The target is a WYL domain-containing protein.

Target sequence: MDKSSFRENTRYAIALKDEKGKVRPANIYVYKLHDDFMVARFTDKSGTLHKIAYGDVTKIVKSTEVDPKARFFVPEILLAAKTWQGRTSMQAYGSSPRVGK

Starting minibinder sequence: SQEERDAKRLIKLIEEGKIKEILEFKKEKEREGKLTAYLLAFFAVIELYGIDLSKPSDNLERVVKSEDFKKTKRDVLEKFKNQ

Computed backbone of the complex, before any changes:
């Protein structure tokens, strides 16, 4: 798919190709859209940030915009394209504050 | 809060250029499972400027004077003021 298929602060149910080329269902929260990839997390309990290439998404099944009060705060440097030049994931432990906490 | 105290401690260590203490602080927070996004942001800035905490580099002056560090400091500290 491409950048125009996605919106920031939106949850998606997608079909996502893994490193072995197998397509699997995934549920993600998108933080930031860049030209060829997005910074997202899988909506499990993990706070791990991931670099997801748009080309690895084969299908969008469902989208749900996240209410501003339910959005997680992530410092902007963690979302910047330059931060992701040499990595595909970033482990963040503990809670990220939401709006109002 | 402890998250606020940890962020302020890390900011101070960076501003003072205490690379060994920054590495020790990072290891401690990793062991505790407390390397939060607030702290990780500062380590991302350090990495962007080519500083390897386990090996001496030029210095943290480029980091401290950078807009990346200054903005990250504002973002993190402002978030605690709004809690």
């Amino acid at each position: 798919m491409d950048k125009s298929s996605f919106r920031e602060n939106t949850r998606y149910a997608i079909a996502l190709k893994d490193e072995k080329g197998k397509v699997r269902p995934a549920n993600i929260y998108v933080y930031k859209l860049h030209d060829d990839f997005m910074v997202a997390r899988f909506t499990d309990k993990s706070g791990t940030l991931h670099k997801i290439a748009y080309g690895d998404v084969t299908k969008i099944v469902k989208s749900t915009e996240v209410d501003p009060k339910a959005r997680f705060f992530v410092p902007e440097i963690l979302l910047a394209a330059k931060t992701w030049q040499g990595r595909t994931s970033m482990q963040a432990y503990g809670s990220s504050p939401r709006v109002g906490k | 809060s402890q998250e606020e105290r940890d962020a302020k401690r890390l900011i101070k260590l960076i501003e003072e250029g205490k690379i060994k203490e920054i590495l020790e602080f990072k290891k401690e927070k990793e062991r505790e499972g407390k390397l939060t996004a607030y702290l990780l942001a500062f380590f991302a800035v350090i990495e962007l400027y080519g500083i390897d905490l386990s090996k001496p580099s030029d210095n943290l002056e480029r980091v401290v004077k950078s807009e990346d560090f200054k903005k990250t400091k504002r973002d993190v500290l402002e978030k605690f003021k709004n809690q």

All structures and effects described here come from a structure prediction model, not from measurement, and real binding may differ.

## Mutant 1: Ala44 and Asp75

The binder gets glutamate in place of both Ala44, in helix 3, and Asp75, in helix 5. Predicted binding is essentially unchanged. Both original residues only graze the target, whereas Glu44 lies against target Leu78 and Met90 and forms a salt bridge with Arg87. Glu75 reaches target Phe73 and hydrogen-bonds to the backbone of Glu76, but also comes near that residue's negative charge. Repulsion may offset the new contacts, and the starting design remains the best so far.

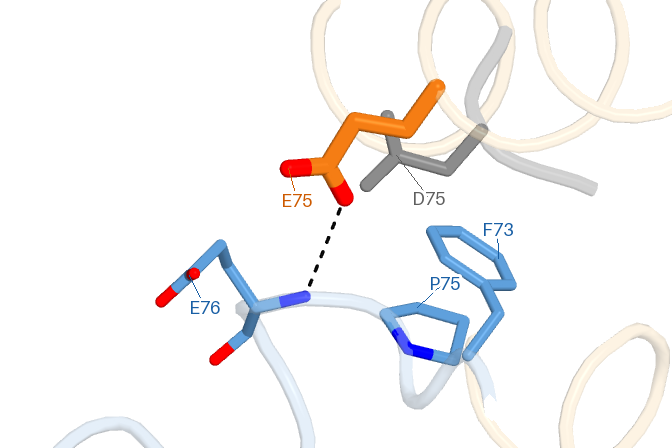
Glutamate in place of Asp75 near target Phe73, Pro75 and Glu76, with the old side chain gray, the new one orange and the target's residues blue. Only one of the repeated predictions is pictured each time, with dashes for its possible hydrogen bonds; the text counts only contacts that most of the models share.

## Mutant 2: Leu48 and Asp75

With phenylalanine in place of both Leu48, in helix 3, and Asp75, computed binding goes down. Leu48 rests against target Ile77 and Lys82, but Phe48 keeps only Lys82. Although Phe75 settles against target Phe73, Val74 and Pro75, other contacts disappear: binder Leu35 with target Tyr93, Tyr38 with Phe73, and Glu47 with Arg87. One or both rings may disturb the wider fit.

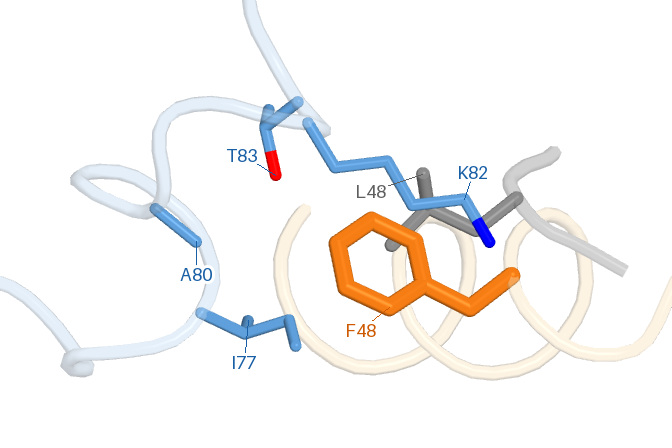
Phenylalanine in place of Leu48, beside target Ile77, Ala80, Lys82 and Thr83.

## Mutant 3: Ala41 and Asp68

Leucine in place of Ala41 and methionine in place of Asp68 have a strongly negative predicted effect. In the starting design, Ala41 in helix 3 nestles against target Pro75 and Leu78, while Asp68 in helix 5 touches target Ile77 and forms a salt bridge with Lys82. The mutant cannot be placed reliably on the target. Crowding at 41 and loss of charge at 68 are both plausible causes.

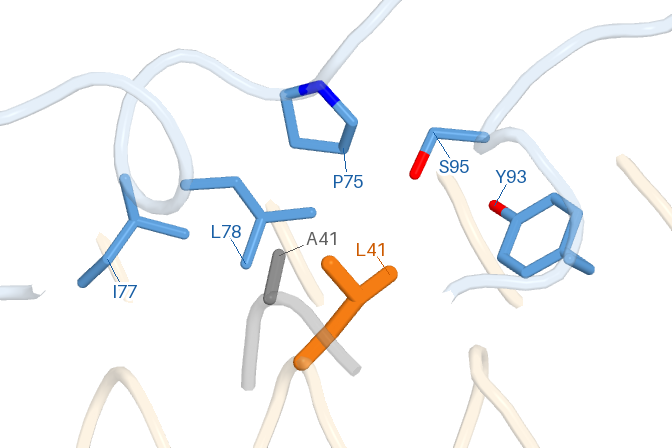
Leucine in place of Ala41, with target residues including Pro75, Ile77 and Leu78.

## Mutant 4: Lys34 and Leu48

This mutant has valine in place of Lys34 and isoleucine in place of Leu48, and computed binding holds about steady. Position 34, in a binder loop, only brushes target Tyr93 with either side chain. Ile48 keeps leucine's contacts with target Ile77 and Lys82 and adds Thr83. A similarly sized aliphatic residue seems acceptable here, but neither mutation is kept.

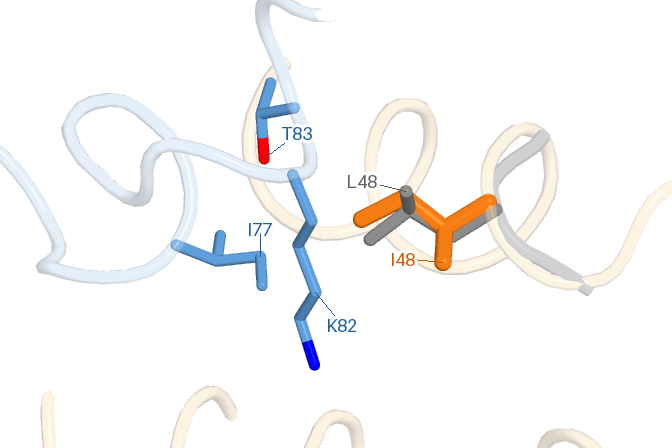
Isoleucine in place of Leu48, next to target Ile77, Lys82 and Thr83.

## Mutant 5: Glu47

Tryptophan in place of Glu47, in helix 3, leaves predicted binding about the same. The salt bridge to target Arg87 gives way to contact between the tryptophan and that same arginine. Aromatic rings can interact favorably with arginine's flat, charged end, so one interaction may substitute for the other. The design keeps Glu47.

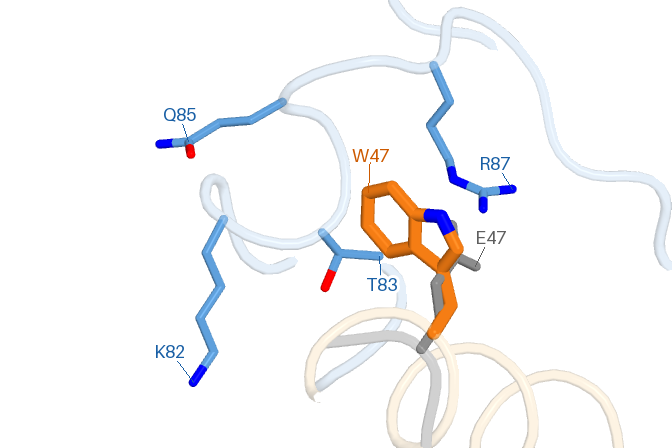
Tryptophan in place of Glu47, with target Lys82, Thr83, Gln85 and Arg87.

## Mutant 6: Lys79 and Asn82

Helix 5 receives leucine in place of Lys79 and serine in place of Asn82. The predicted effect is neutral, so neither is retained. Lys79 leans on target Phe73, whereas Leu79 meets Pro75. Binder Ala37 and Val76 gain contact with target Val74 and Pro75, respectively, while binder Tyr38 leaves Phe73, in what looks like an even trade. Neither residue at 82 engages the target consistently.

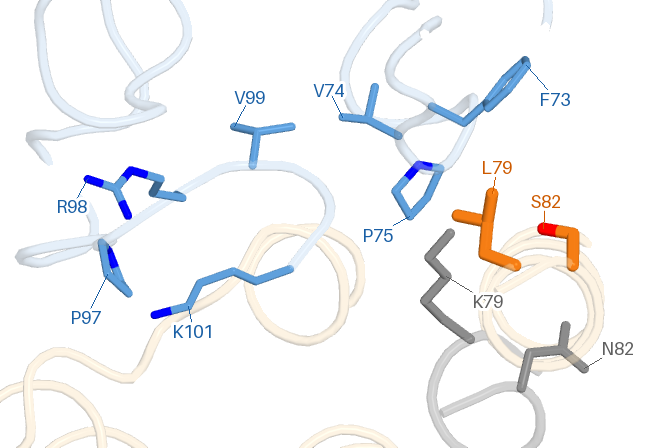
Leucine in place of Lys79 and serine in place of Asn82, with target residues including Phe73, Val74 and Pro75.

## Mutant 7: Lys79

On its own, leucine in place of Lys79 also makes little difference to computed binding. The side chain again trades target Phe73 for Pro75, binder Val76 gains Pro75, and binder Tyr38 loses Phe73. This rearrangement therefore does not need Ser82, and it brings no advantage worth carrying forward.

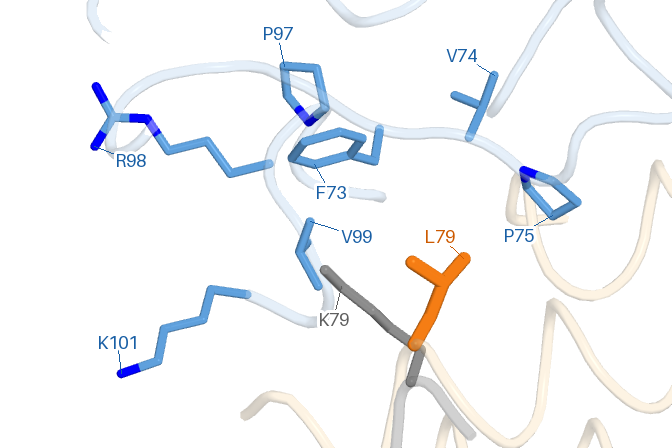
Leucine in place of Lys79, with target Phe73, Val74 and Pro75 among the residues drawn.

## Mutant 8: Leu35 and Leu40

Tyrosine in place of Leu35 comes with phenylalanine in place of Leu40, and predicted binding is reduced. The binder loop loses its backbone hydrogen bond from position 35 to target Tyr93. In helix 3, Leu40 touches target Leu78, Met90 and Ala92, but Phe40 retains only Leu78. The larger, stiffer side chains may fit this region poorly, though their separate effects are unknown.

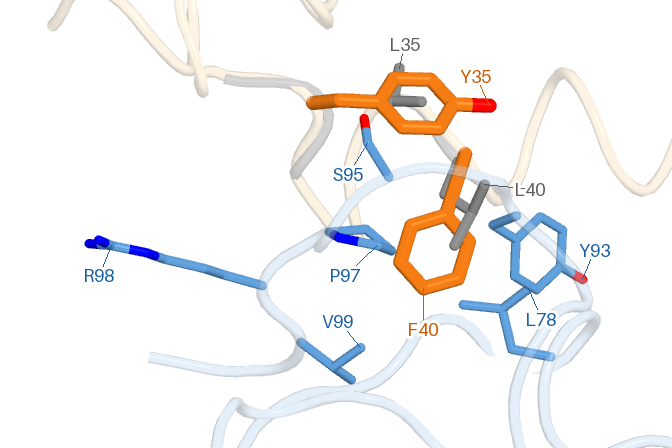
Phenylalanine in place of Leu40 and tyrosine in place of Leu35, with target residues including Leu78 and Tyr93 and the old binder laid onto the new pose.

## Mutant 9: Leu40 and Ala41

With proline in place of Leu40 and glutamate in place of Ala41, computed binding goes down sharply. The original pair covers a largely nonpolar patch of target Pro75, Leu78, Met90 and Ala92, and the mutant yields no trustworthy bound structure for comparison. Proline tends to disrupt helices, and glutamate would bring a charge into that patch, so either could be responsible.

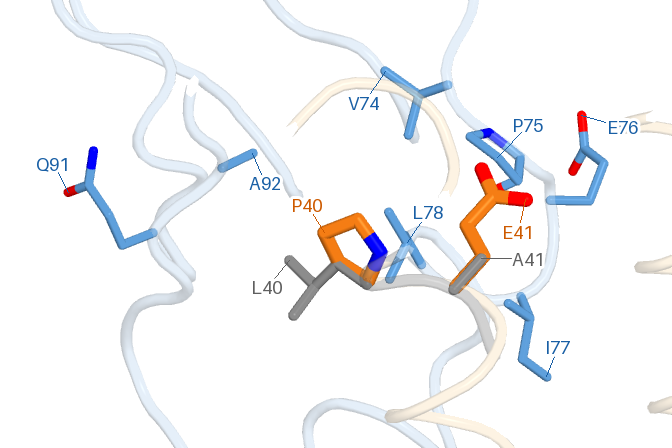
Proline in place of Leu40 and glutamate in place of Ala41, laid onto the earlier design's pose near target Pro75, Leu78 and Ala92.

## Mutant 10: Asp68

Isoleucine in place of Asp68 has a negative predicted effect. Ile68 still touches target Ile77 but cannot form the salt bridge with Lys82, and binder Leu48 also loses its hold on Ile77. This single mutation suggests that aspartate's charge pairing is worth more here than extra hydrophobic surface.

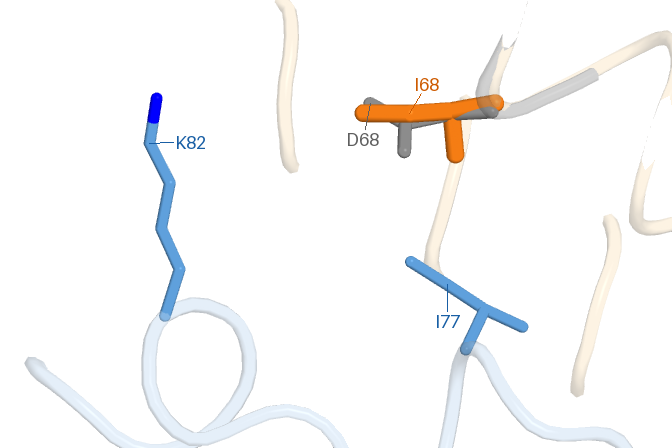
Isoleucine in place of Asp68, beside target Ile77 and Lys82.

## Mutant 11: Asn82

With isoleucine in place of Asn82, predicted binding is effectively unchanged. Neither side chain makes lasting contact with the target from this spot near the binder's C-terminus, which probably explains the indifference. The starting sequence is still the best design so far.

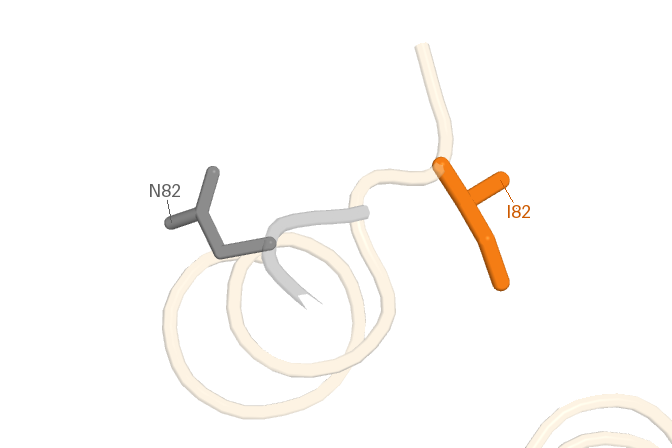
Isoleucine in place of Asn82, with the old binder laid onto the new pose and no target residue close enough to draw.

## Mutant 12: Leu40 and Glu47

Helix 3 takes threonine in place of Leu40 and glutamine in place of Glu47. Predicted binding is improved, and this becomes the best design so far. Thr40 keeps contact with target Leu78 and Met90, exchanges Ala92 for Gln91, and hydrogen-bonds to the Gln91 backbone. Nearby, binder Leu35 now meets Gln91, Thr36 meets target Tyr93, and Ala37 forms a backbone hydrogen bond with that tyrosine. Gln47 holds target Arg87 by a hydrogen bond instead of a salt bridge.

Threonine, with a methyl and a hydroxyl, may suit a site offering both nonpolar side chains and exposed backbone. This pair alone cannot show which mutation helps.

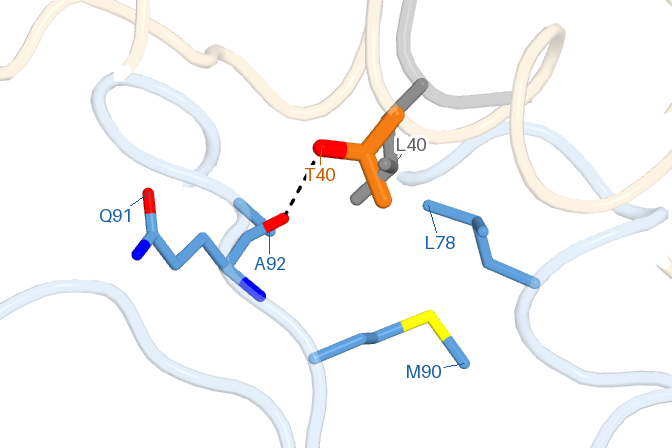
Threonine in place of Leu40, among target Leu78, Met90, Gln91 and Ala92.

## Mutant 13: Phe25 and Asp68

Glutamate in place of Phe25 and lysine in place of Asp68 send computed binding far down. The salt bridge with target Lys82 is gone, Lys68 hardly reaches target Ile77, and the binder shifts position. Repulsion between the lysines is a likely contributor. Position 25, in binder helix 2, has no stable target contact either way, but replacing its ring with a charge could unsettle the binder's own fold.

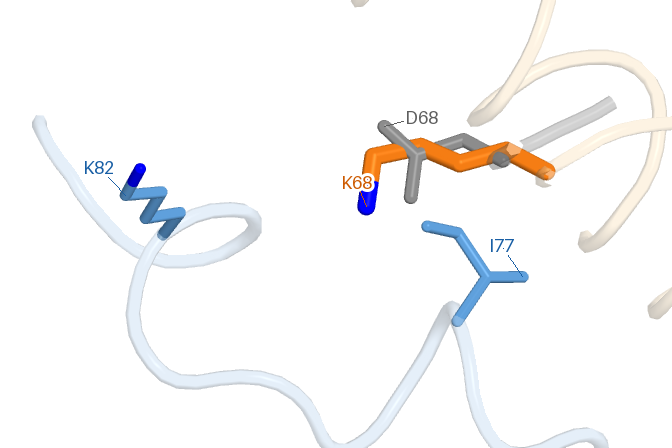
Lysine in place of Asp68, with target Ile77 and Lys82.

## Mutant 14: Val45 and Val76

The mutations are leucine in place of Val45, in helix 3, and methionine in place of Val76, in helix 5. Computed binding stays about level, and neither is adopted. The larger side chains find no new partners: Leu45 still sits against target Ile77, and Met76 only skims Pro75, as valine does. A hydrogen bond appears between binder Glu3 and target Ser95, without evident net benefit.

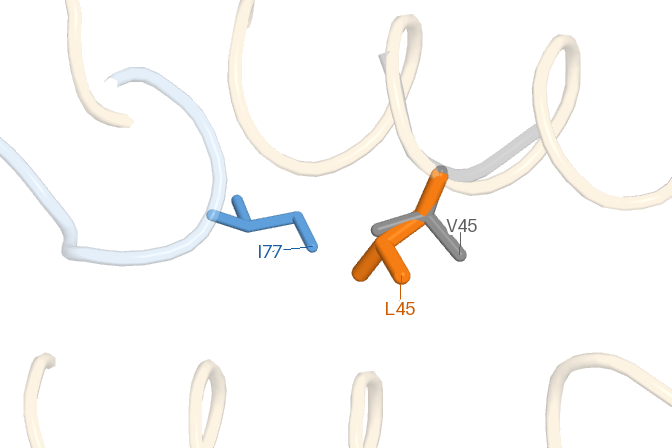
Leucine in place of Val45, next to target Ile77.

## Mutant 15: Gln47 and Asp75

For threonine in place of Gln47 together with leucine in place of Asp75, the predicted effect is negative. The shorter Thr47 scarcely reaches target Arg87 and loses the hydrogen bond. Leu75 makes fuller contact than aspartate, lying against target Phe73, Pro75 and Glu76. The weaker link to Arg87 may explain the decline, although a cost from Leu75 cannot be excluded.

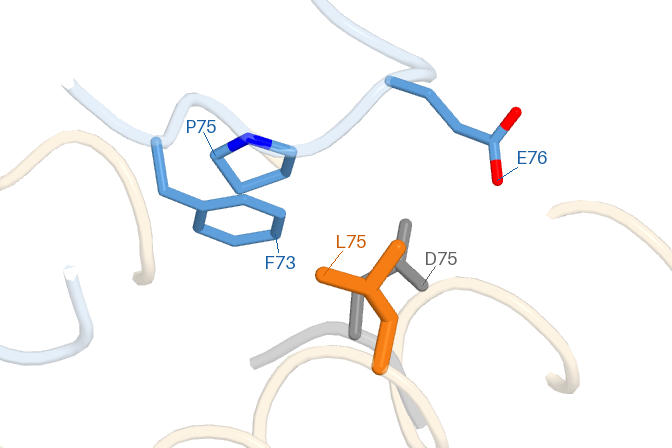
Leucine in place of Asp75, near target Phe73, Pro75 and Glu76.

## Mutant 16: Ala37 and Asp68

With glycine in place of Ala37 and glutamate in place of Asp68, predicted binding is greatly reduced. Beforehand, Ala37 touches target Ala92 and bonds to the Tyr93 backbone, while Asp68 pairs with target Lys82. Afterward, the binder's placement is too uncertain to assign contacts. Glycine may loosen helix 3, or glutamate may be too long despite keeping the charge.

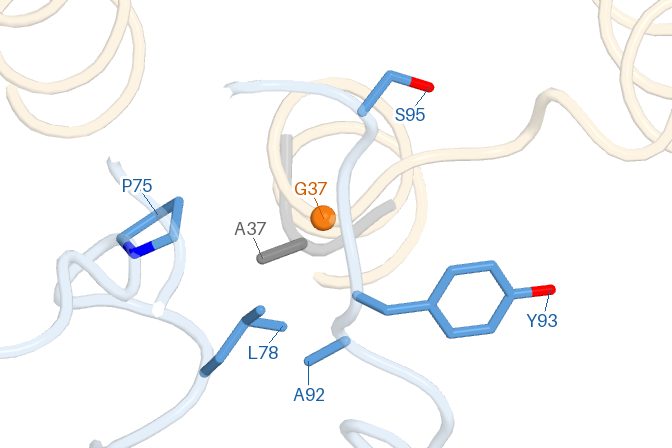
Glycine in place of Ala37, with target residues including Leu78, Ala92 and Tyr93.

## Mutant 17: Thr40

Leucine in place of Thr40 restores the starting residue, and computed binding goes down. Leu40 keeps target Leu78 but loses Met90 and Gln91, including the hydrogen bond. The binder shifts, and its residues 35 to 37 give up the contacts gained in mutant 12. This reversal isolates threonine's contribution, which may lie in seating that stretch against the target. Thr40 stays.

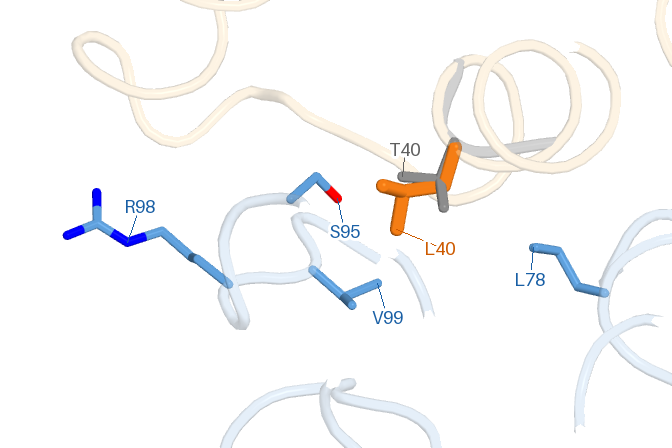
Leucine in place of Thr40, with target Leu78, Ser95, Arg98 and Val99 and the old binder laid onto the new pose.

## Mutant 18: Gln47

Glutamate in place of Gln47 also restores a starting residue, and the predicted effect is positive. The hydrogen bond to target Arg87 becomes a salt bridge again, and binder Asp75 gains a hydrogen bond to the backbone of target Glu76. A charged partner appears to suit the arginine better than a neutral amide, implying that Thr40 drives the gain in mutant 12. The best design so far now combines Thr40 with Glu47.

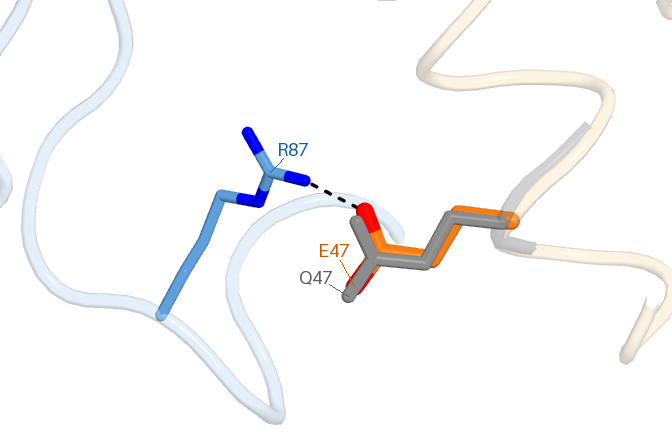
Glutamate in place of Gln47, beside target Arg87.

## Mutant 19: Ala37 and Ala44

Helix 3 gets phenylalanine in place of Ala37 and valine in place of Ala44. Computed binding goes up, and both are kept. Phe37 retains target Ala92 and extends across Leu49, Leu78, Met90 and Gln91. Val44 rests against target Leu78 and Thr83, which alanine only grazes. In exchange, position 37 loses its backbone bond to target Tyr93, and binder Thr40 loses its Leu78 contact and its bond to Gln91. Broader hydrophobic packing probably outweighs these losses, but neither mutation can be credited alone.

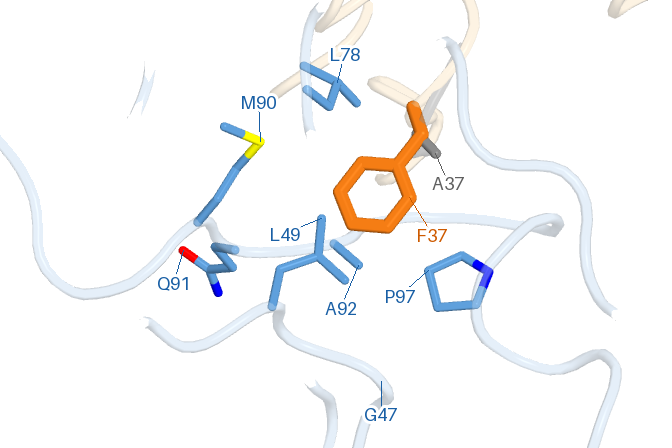
Phenylalanine in place of Ala37, among target residues including Leu49, Leu78, Met90, Gln91 and Ala92.

## What this target wants from a binder

Mutant 19 is the best design overall, with predicted binding far better than the start's. It carries phenylalanine in place of Ala37, threonine in place of Leu40 and valine in place of Ala44, and its interface is modelled with confidence.

Final sequence: SQEERDAKRLIKLIEEGKIKEILEFKKEKEREGKLTFYLTAFFVVIELYGIDLSKPSDNLERVVKSEDFKKTKRDVLEKFKNQ

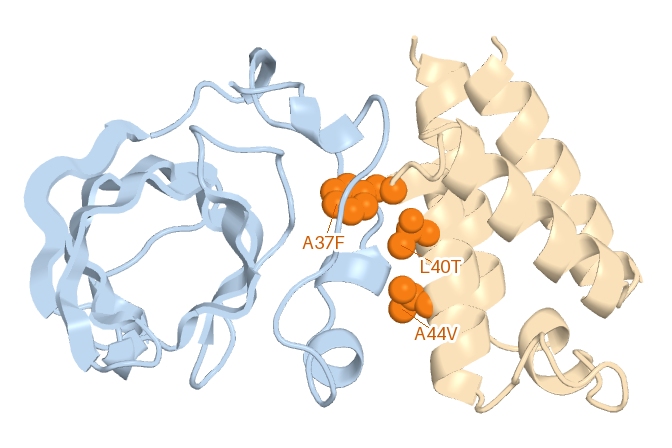
The whole final complex, with the target pale blue, the binder pale orange and the side chains that differ from the start as orange spheres.

The predictions favor a mostly hydrophobic face on binder helix 3, covering target Pro75, Ile77, Leu78 and Met90 and reaching Leu49. They favor phenylalanine at 37 together with valine at 44, and threonine over leucine at 40, although that comparison is made with Ala37 present. A small alanine remains at 41, while aliphatic residues suit 45 (valine or leucine) and 48 (leucine or isoleucine).

Around this face, the predictions favor acidic partners for the target's positive charges: Asp68 for target Lys82 and Glu47 for target Arg87. Every mutant that changes Asp68 fares worse, whereas position 47 also tolerates tryptophan. In the final model, binder Tyr38 and Lys79 lie against target Phe73, and the binder loop at Gly33 and Leu35 holds target Gly94 and Tyr93. The substitutions tried at binder positions 34, 76, 79 and 82 offer no predicted gain.

With less certainty, because these mutations come in pairs, the predictions argue against aromatic rings at 35, 40 or 48, glycine at 37, proline at 40, larger or charged residues at 41, threonine at 47, and hydrophobic replacements for Asp75.